# Reshaping a minibinder against a CarD-like protein

The target is a CarD-like/TRCF RNAP-interacting domain-containing protein from Butyricicoccus: MYQAGDLIMYGSTGVCRVESVGKLDGNPRDNTQYYKLAPVFDTETIYTPIDTKAFMRPVMTREQAEELIARIPDIPEDVCGGCDIKMLSERYRACLNTHENDDLIRLIKSVYLKNERSIKAGRHMGQIDQQYMKRAEKLLYGELAVALDMEFDQIQPYIKKRMGHAKKKTAES

The starting design is a 68-residue minibinder: QEREALSLSEIAELFGEDDVNFTIIERRRDGKRYIFVYAEDGGNYNLVYTFVMENDKYYLYYAEEYRQ

The site centers on a target strand that includes Thr45, Ile46, Tyr47 and Thr48. The binder's first strand lies alongside it, with backbone hydrogen bonds from its Ile24 and Glu26 to the target's Tyr47 and Thr45, respectively.

All structures and binding outcomes here are computed, not measured in the lab. Each variant is built on the incumbent, the best design so far, and compared with it.

## 1. N21D, Y49F, Y59R

Do N21D, Y49F and Y59R affect how the binder binds the target? They seem to: predicted binding weakens sharply.

Asn21, on the binder's first strand, only grazes the target's Asp51 and Thr52, and the other changed positions make no lasting contact. An aspartate might be repelled by Asp51, but the variant has no reliable modelled pose in which to check.

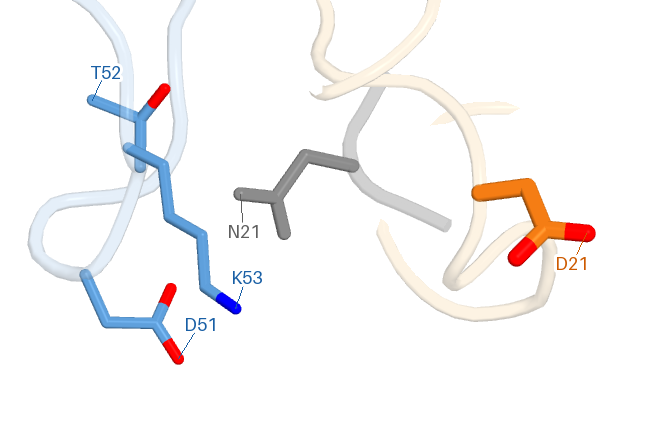
N21D overlaid on the earlier pose near Asp51, Thr52 and Lys53, with the old side chain gray, the new one orange and target residues blue. Only one of the repeated predictions is pictured each time, with dashes for its possible hydrogen bonds; some don't hold up in repeat predictions, and the text doesn't count them.

## 2. T23W, I24D, E26M, E40N

Is the variant with T23W, I24D, E26M and E40N worse at binding than the incumbent? Yes, it is predicted to be worse.

In the incumbent, Thr23 hydrogen-bonds to the target's Thr48, Ile24 packs against its Tyr47, Glu26 pairs with its Thr45 and Glu40 rests on its Lys53. No dependable pose emerges for the variant. Aspartate, charged and poor at forming strands, is a plausible misfit against Tyr47, and tryptophan may be too bulky.

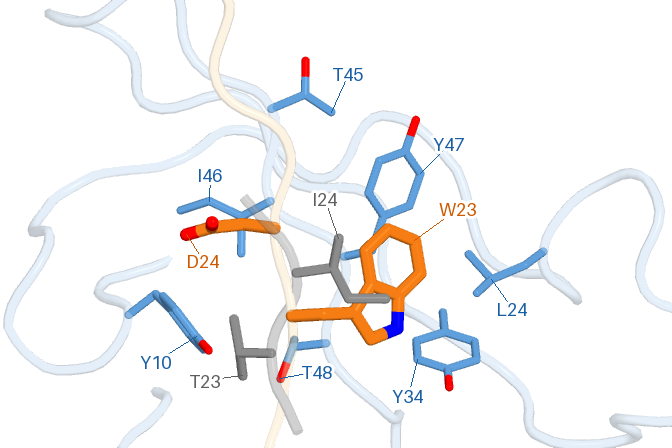
I24D and T23W overlaid on the earlier pose, near the target's Tyr10, Tyr47 and Thr48.

## 3. R27K, G43P, M53K

Were the binder to carry R27K, G43P and M53K, how would it fare? Likely far worse than the incumbent.

The binder's Arg27 forms a salt bridge with the target's Glu44, while its Gly43 and Met53 lie outside the interface. Lysine keeps the charge at 27, so the trouble may be in the fold, with a rigid proline in a loop and a new charge in the third strand. The variant's placement is too uncertain to say.

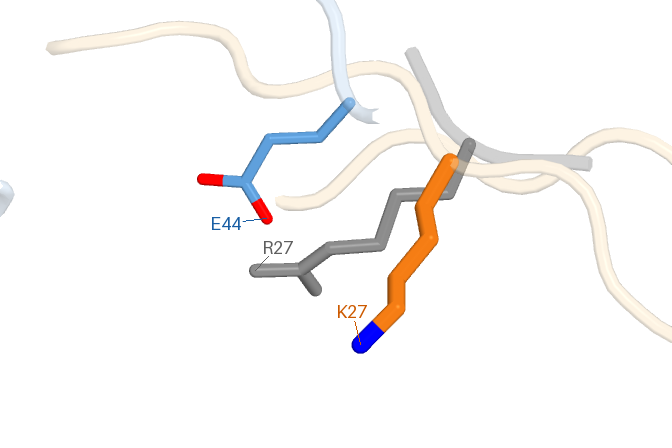
R27K beside the target's Glu44.

## 4. S7T, G16Y, N21L

Do S7T, G16Y and N21L make a difference to binding? They seem to: predicted binding improves.

In a binder loop where glycine offered no contact, Tyr16 packs against the target's Thr32, Pro49 and Asp51 and hydrogen-bonds to Asp51. Leu21 trades asparagine's glancing touch for packing on the target's Lys53 and Ala54. Thr7, like the serine before it, has no regular partner.

The pose shifts too. The binder's Ala12 and Phe22 meet the target's Tyr34, and Phe22 also reaches Pro49. Thr23 lets go of the target's Thr48, Ile25 of its Ile46, and Glu40 of its Lys53. The added nonpolar packing probably outweighs these losses. This variant becomes the incumbent.

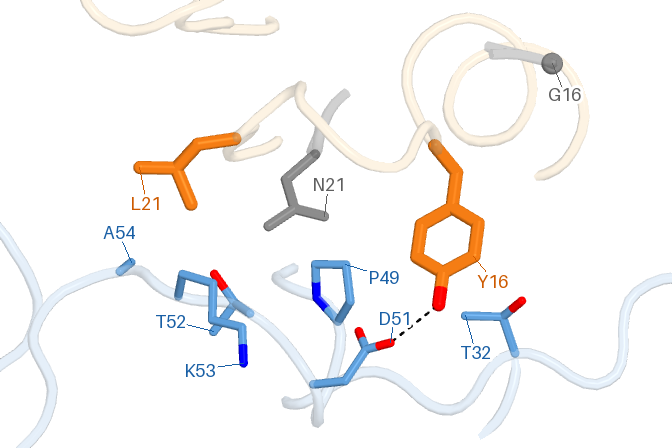
N21L and G16Y among the target's Thr32, Pro49, Asp51, Lys53 and Ala54.

## 5. Q1N, E13L, I25V, F36Y

Is the Q1N, E13L, I25V, F36Y variant worse at binding than the incumbent? No, it is predicted to be better.

On the binder's helix, Glu13 only brushes the target's Asn27, whereas Leu13 packs against its Asp30. Removing a negative charge near that aspartate may help. The binder's Ser9 also gains packing on Asp30 and a hydrogen bond to Asn27. Val25 rests on the target's Glu44 as isoleucine did, and positions 1 and 36 remain out of contact. All four changes carry forward.

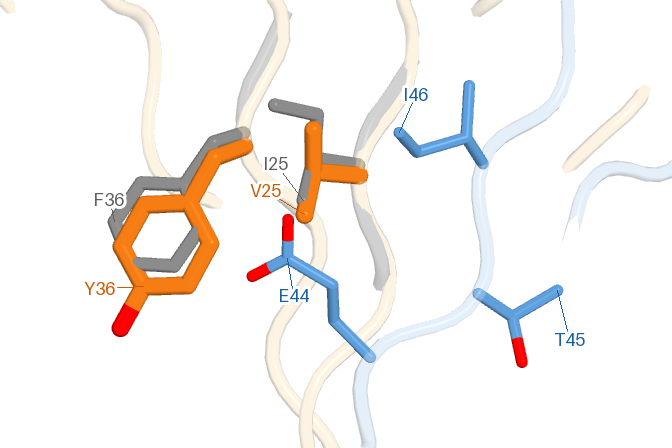
I25V and F36Y, with the target's Glu44, Thr45 and Ile46.

## 6. L8Y, E10N, T23S

How would the binder fare with L8Y, E10N and T23S? Likely worse than the incumbent.

The binder's Leu8 sits against the target's Leu24 and Tyr47, while the larger tyrosine lies on its Asp25 and Gly26 instead. Thr23, which by now packs on and hydrogen-bonds to the target's Tyr10, gives way to a serine that bonds to the Tyr47 backbone. Asn10 drops a faint contact with the target's Asn27.

The pose moves, and the binder's Ser9 loses its hold on the target's Asp25, Asn27 and Asp30. New contacts from the binder's Ala12 and Tyr16 apparently do not compensate.

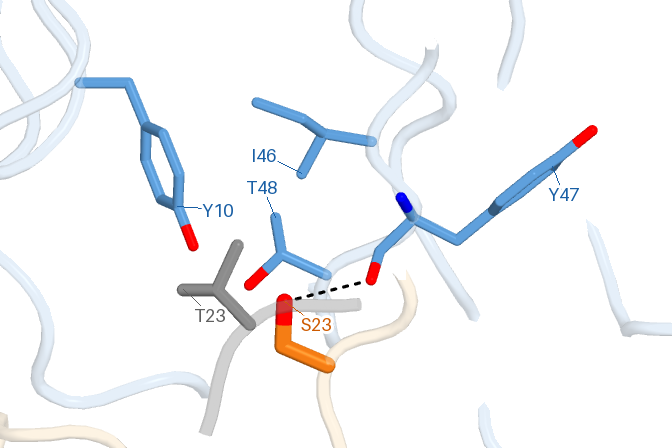
T23S near the target's Tyr10 and Tyr47.

## 7. V25M, R27Y, R67Y

Do V25M, R27Y and R67Y affect binding? They seem to: predicted binding weakens.

The binder's Met25 keeps valine's contact with the target's Glu44 and adds Ile46, but Tyr27 hardly reaches Glu44 and cannot form arginine's salt bridge. Tyr67 removes a positive charge near the target's Arg93 without gaining a partner. The looser fit at 27 may matter, as may losing strand-favoring valine.

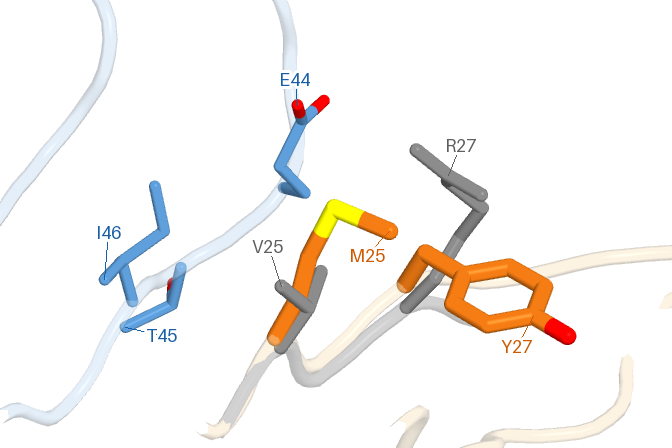
V25M and R27Y beside the target's Glu44 and Ile46.

## 8. L13V, V25L, Q68K

Does the L13V, V25L, Q68K variant bind less well than the incumbent? Yes, it is predicted to.

Val13 still packs on the target's Asp30 and Leu25 on its Glu44, though the binder's Ser9 stops packing on Asp30. Lys68 loses glutamine's light contacts around the target's Arg93 and Arg135. These small differences explain little, but valine suits a helix less than leucine does, and leucine suits a strand less than valine.

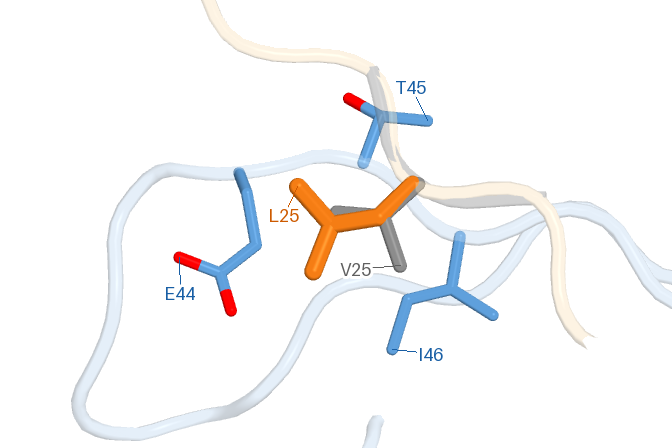
V25L beside the target's Glu44, Thr45 and Ile46.

## 9. S9I, A12T, I24S

Were the binder to carry S9I, A12T and I24S, how would it compare? Likely far worse than the incumbent.

Isoleucine lacks the hydroxyl that Ser9 offers the target's Asn27 and Asp30. Threonine adds a branch where Ala12 meets the target's Tyr34, and serine removes most of the surface that Ile24 presents to its Tyr47. Any of these could matter, as the variant finds no convincing pose.

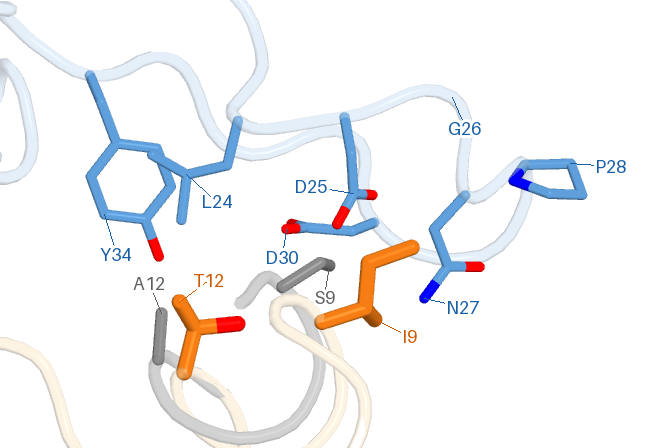
S9I and A12T overlaid on the earlier pose, near the target's Asp25, Asn27, Asp30 and Tyr34.

## 10. N55D, D56G, A63V

Do N55D, D56G and A63V alter binding? They seem to: predicted binding improves.

None of these binder positions holds a contact with the target before or after, so the interface offers no explanation. Aspartate and glycine often suit tight turns, and valine at 63 suits the fourth strand, so a steadier fold is one possibility. The variant becomes the incumbent.

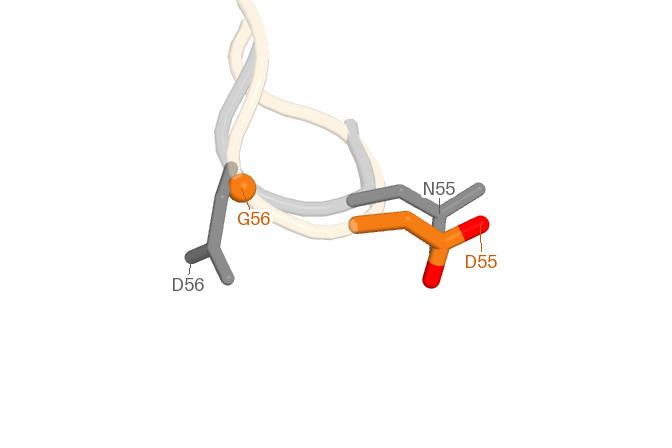
N55D and D56G, with no target residue close enough to draw.

## 11. S9G, T23A, R27K, V52I

Is the variant with S9G, T23A, R27K and V52I a worse binder than the incumbent? Yes, the prediction is that it is.

Gly9 makes a backbone hydrogen bond with the target's Asp25 but loses serine's bond to its Asp30. Ala23 only skims the target's Tyr10, giving up threonine's hydrogen bond and packing. Lys27 preserves the salt bridge to the target's Glu44, and position 52 stays clear of the interface. The missing hydroxyls are the likeliest cost, despite new contacts between the binder's Thr7 and the target's Gly26.

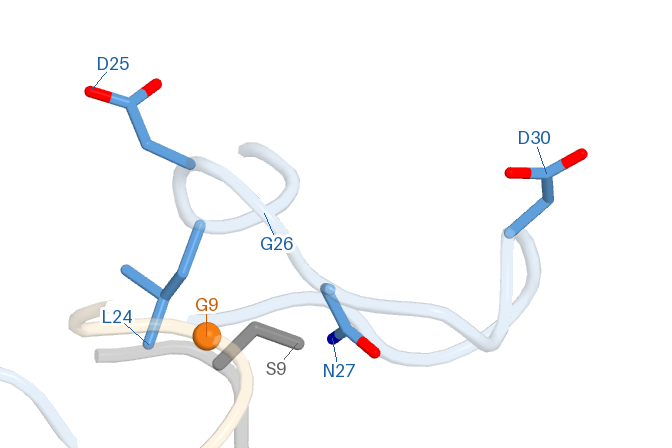
S9G beside the target's Asp25, Asn27 and Asp30.

## 12. E26S, R27N, R67D

What would E26S, R27N and R67D do to binding? They would likely leave it on par with the incumbent, which stays in place.

Ser26 keeps the backbone bond to the target's Thr45 but loses glutamate's hydrogen bond to its Tyr47. Asn27 still packs on the target's Glu44, without a salt bridge. Asp67 removes the like charge near the target's Arg93 and grazes its Tyr132 and Arg135. Elsewhere, the binder's Ser9 trades its Asp30 bond for packing on the target's Asn27, and Phe22 leaves the target's Tyr34. Either the lost contacts are dispensable or the charge reversal offsets them.

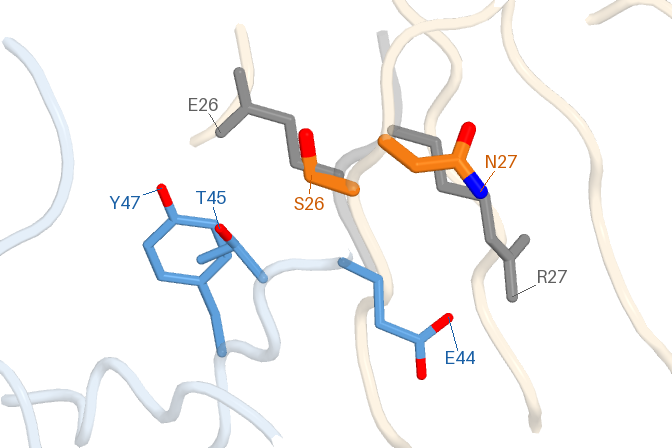
E26S and R27N with the target's Glu44, Thr45 and Tyr47.

## 13. T23F, E26N, R67Y

Do T23F, E26N and R67Y affect how the binder binds? They seem to: predicted binding falls steeply.

Phe23 packs on the target's Tyr10 and Ile46 but cannot make threonine's hydrogen bond to Tyr10. Asn26 keeps the backbone pairing and loses the bond to the target's Tyr47, while Tyr67 just brushes its Arg93. Since the previous variant tolerates losing that Tyr47 bond, suspicion leans toward the phenylalanine, though nothing isolates it.

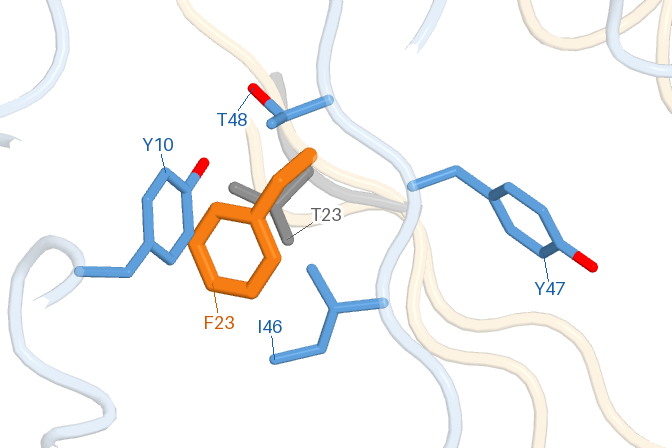
T23F near the target's Tyr10 and Ile46.

## 14. A12I, L21T, F22H

Is the A12I, L21T, F22H variant worse at binding than the incumbent? Yes, it is predicted to be far worse.

Ile12 extends beyond the target's Tyr34 to its Tyr47 and Pro49. His22 abandons phenylalanine's packing on Tyr34 and Pro49, and Thr21 keeps the target's Ala54 but not its Lys53. The binder's Tyr16 also comes off the target's Thr32, and its Ile24 stops packing on Tyr47. Despite some new contacts elsewhere, the larger residue at 12 and the more polar ones at 21 and 22 seem to disrupt a close-fitting hydrophobic patch.

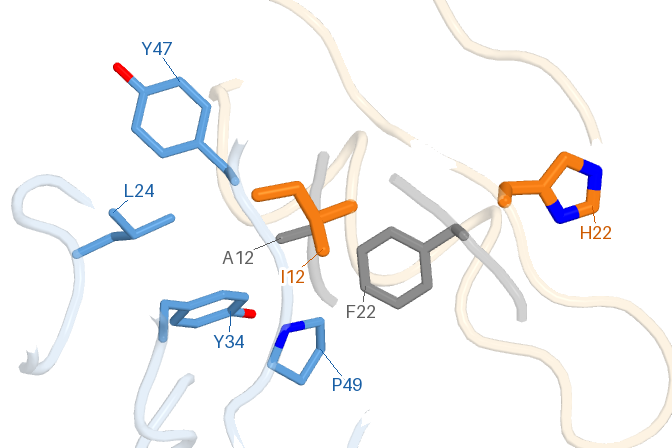
A12I and F22H around the target's Tyr34, Tyr47 and Pro49.

## 15. D41I, F51Y, E65P

Were the binder to carry D41I, F51Y and E65P, how would it fare? Likely better than the incumbent.

These positions lie on the binder's second, third and fourth strands, and neither the old nor the new residues engage the target. Contacts therefore do not account for the gain. Removing acidic residues might help against a fairly acidic site, or isoleucine might firm up its strand. These changes carry forward.

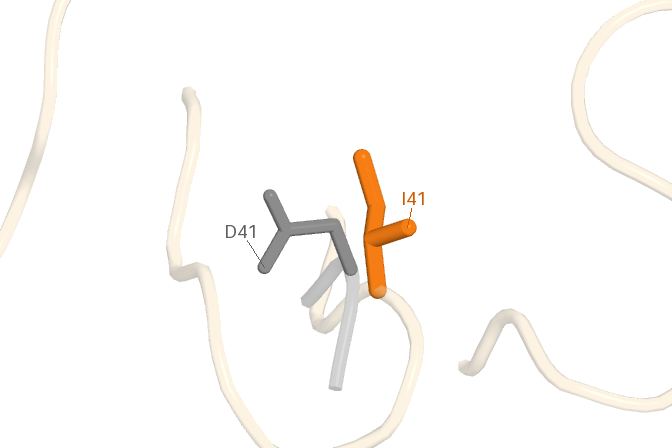
D41I, with no target residue near enough to show.

## 16. E10R, A12L, Y16F

Do E10R, A12L and Y16F influence binding? They seem to: predicted binding weakens greatly.

The pose shifts. Leu12 lies on the target's Leu24 and Tyr47 instead of Tyr34, and the binder's Leu8 loses that same spot. Phe16, lacking the hydroxyl that bonds to the target's Asp51, moves to its Arg29 and Asp30. The binder's Ser9 loses its backbone bond to the target's Asp25, while position 10 stays out of contact. Crowding at 12 and a lost anchor at 16 could both displace the helix.

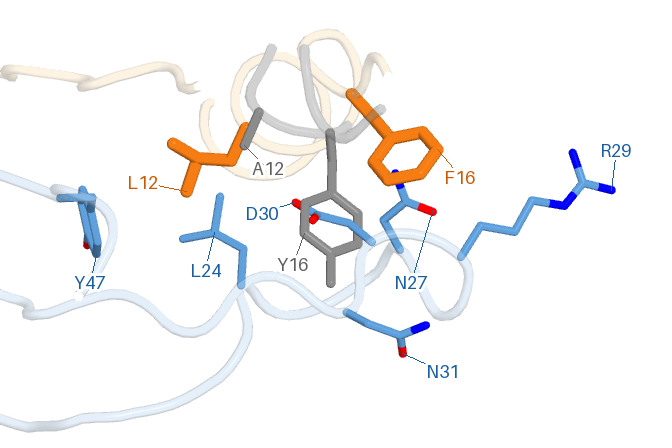
Y16F and A12L with the old binder overlaid on the new pose, near the target's Leu24, Arg29, Asp30 and Tyr47.

## The final design

The best design overall is variant 15, which combines its own changes with those of variants 4, 5 and 10: NEREALTLSEIALLFYEDDVLFTIVERRRDGKRYIYVYAEIGGNYNLVYTYVMEDGKYYLYYVEPYRQ

It is predicted to bind far better than the starting design, with a confidently modelled interface.

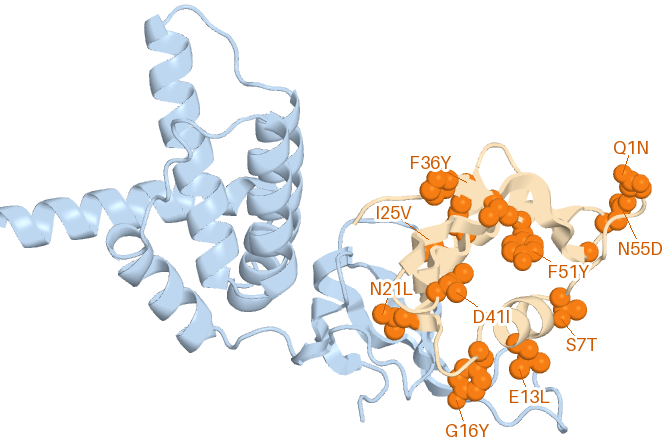
The final complex, with the target pale blue, the binder pale orange and side chains that differ from the start as orange spheres.

## What this target wants

Because the changes come in groups, each single-residue preference is an inference. The predictions favor a binder strand that pairs with the target's Thr45 and Tyr47, with hydrophobic Ile24 against Tyr47 and compact, hydroxyl-bearing Thr23 against the target's Tyr10. Valine looks preferable to leucine or methionine at 25. Positions 26 and 27 seem more forgiving, and the salt bridge to the target's Glu44 may be optional.

Around that strand, the predictions favor nonpolar packing: Leu8 on the target's Leu24 and Tyr47, Leu13 on its Asp30, Leu21 on its Lys53 and Ala54, and Phe22 on its Tyr34 and Pro49. Ser9 and Tyr16 add hydroxyls that reach the target's Asp30 and Asp51, respectively.

They disfavor anything larger than alanine at binder position 12, aromatic bulk at 8 or 23, polar replacements at 21, 22 or 24, and loss of the hydroxyl at 9, 16 or 23. They also reward some changes away from the interface, so the binder's turns and remaining strands deserve attention too.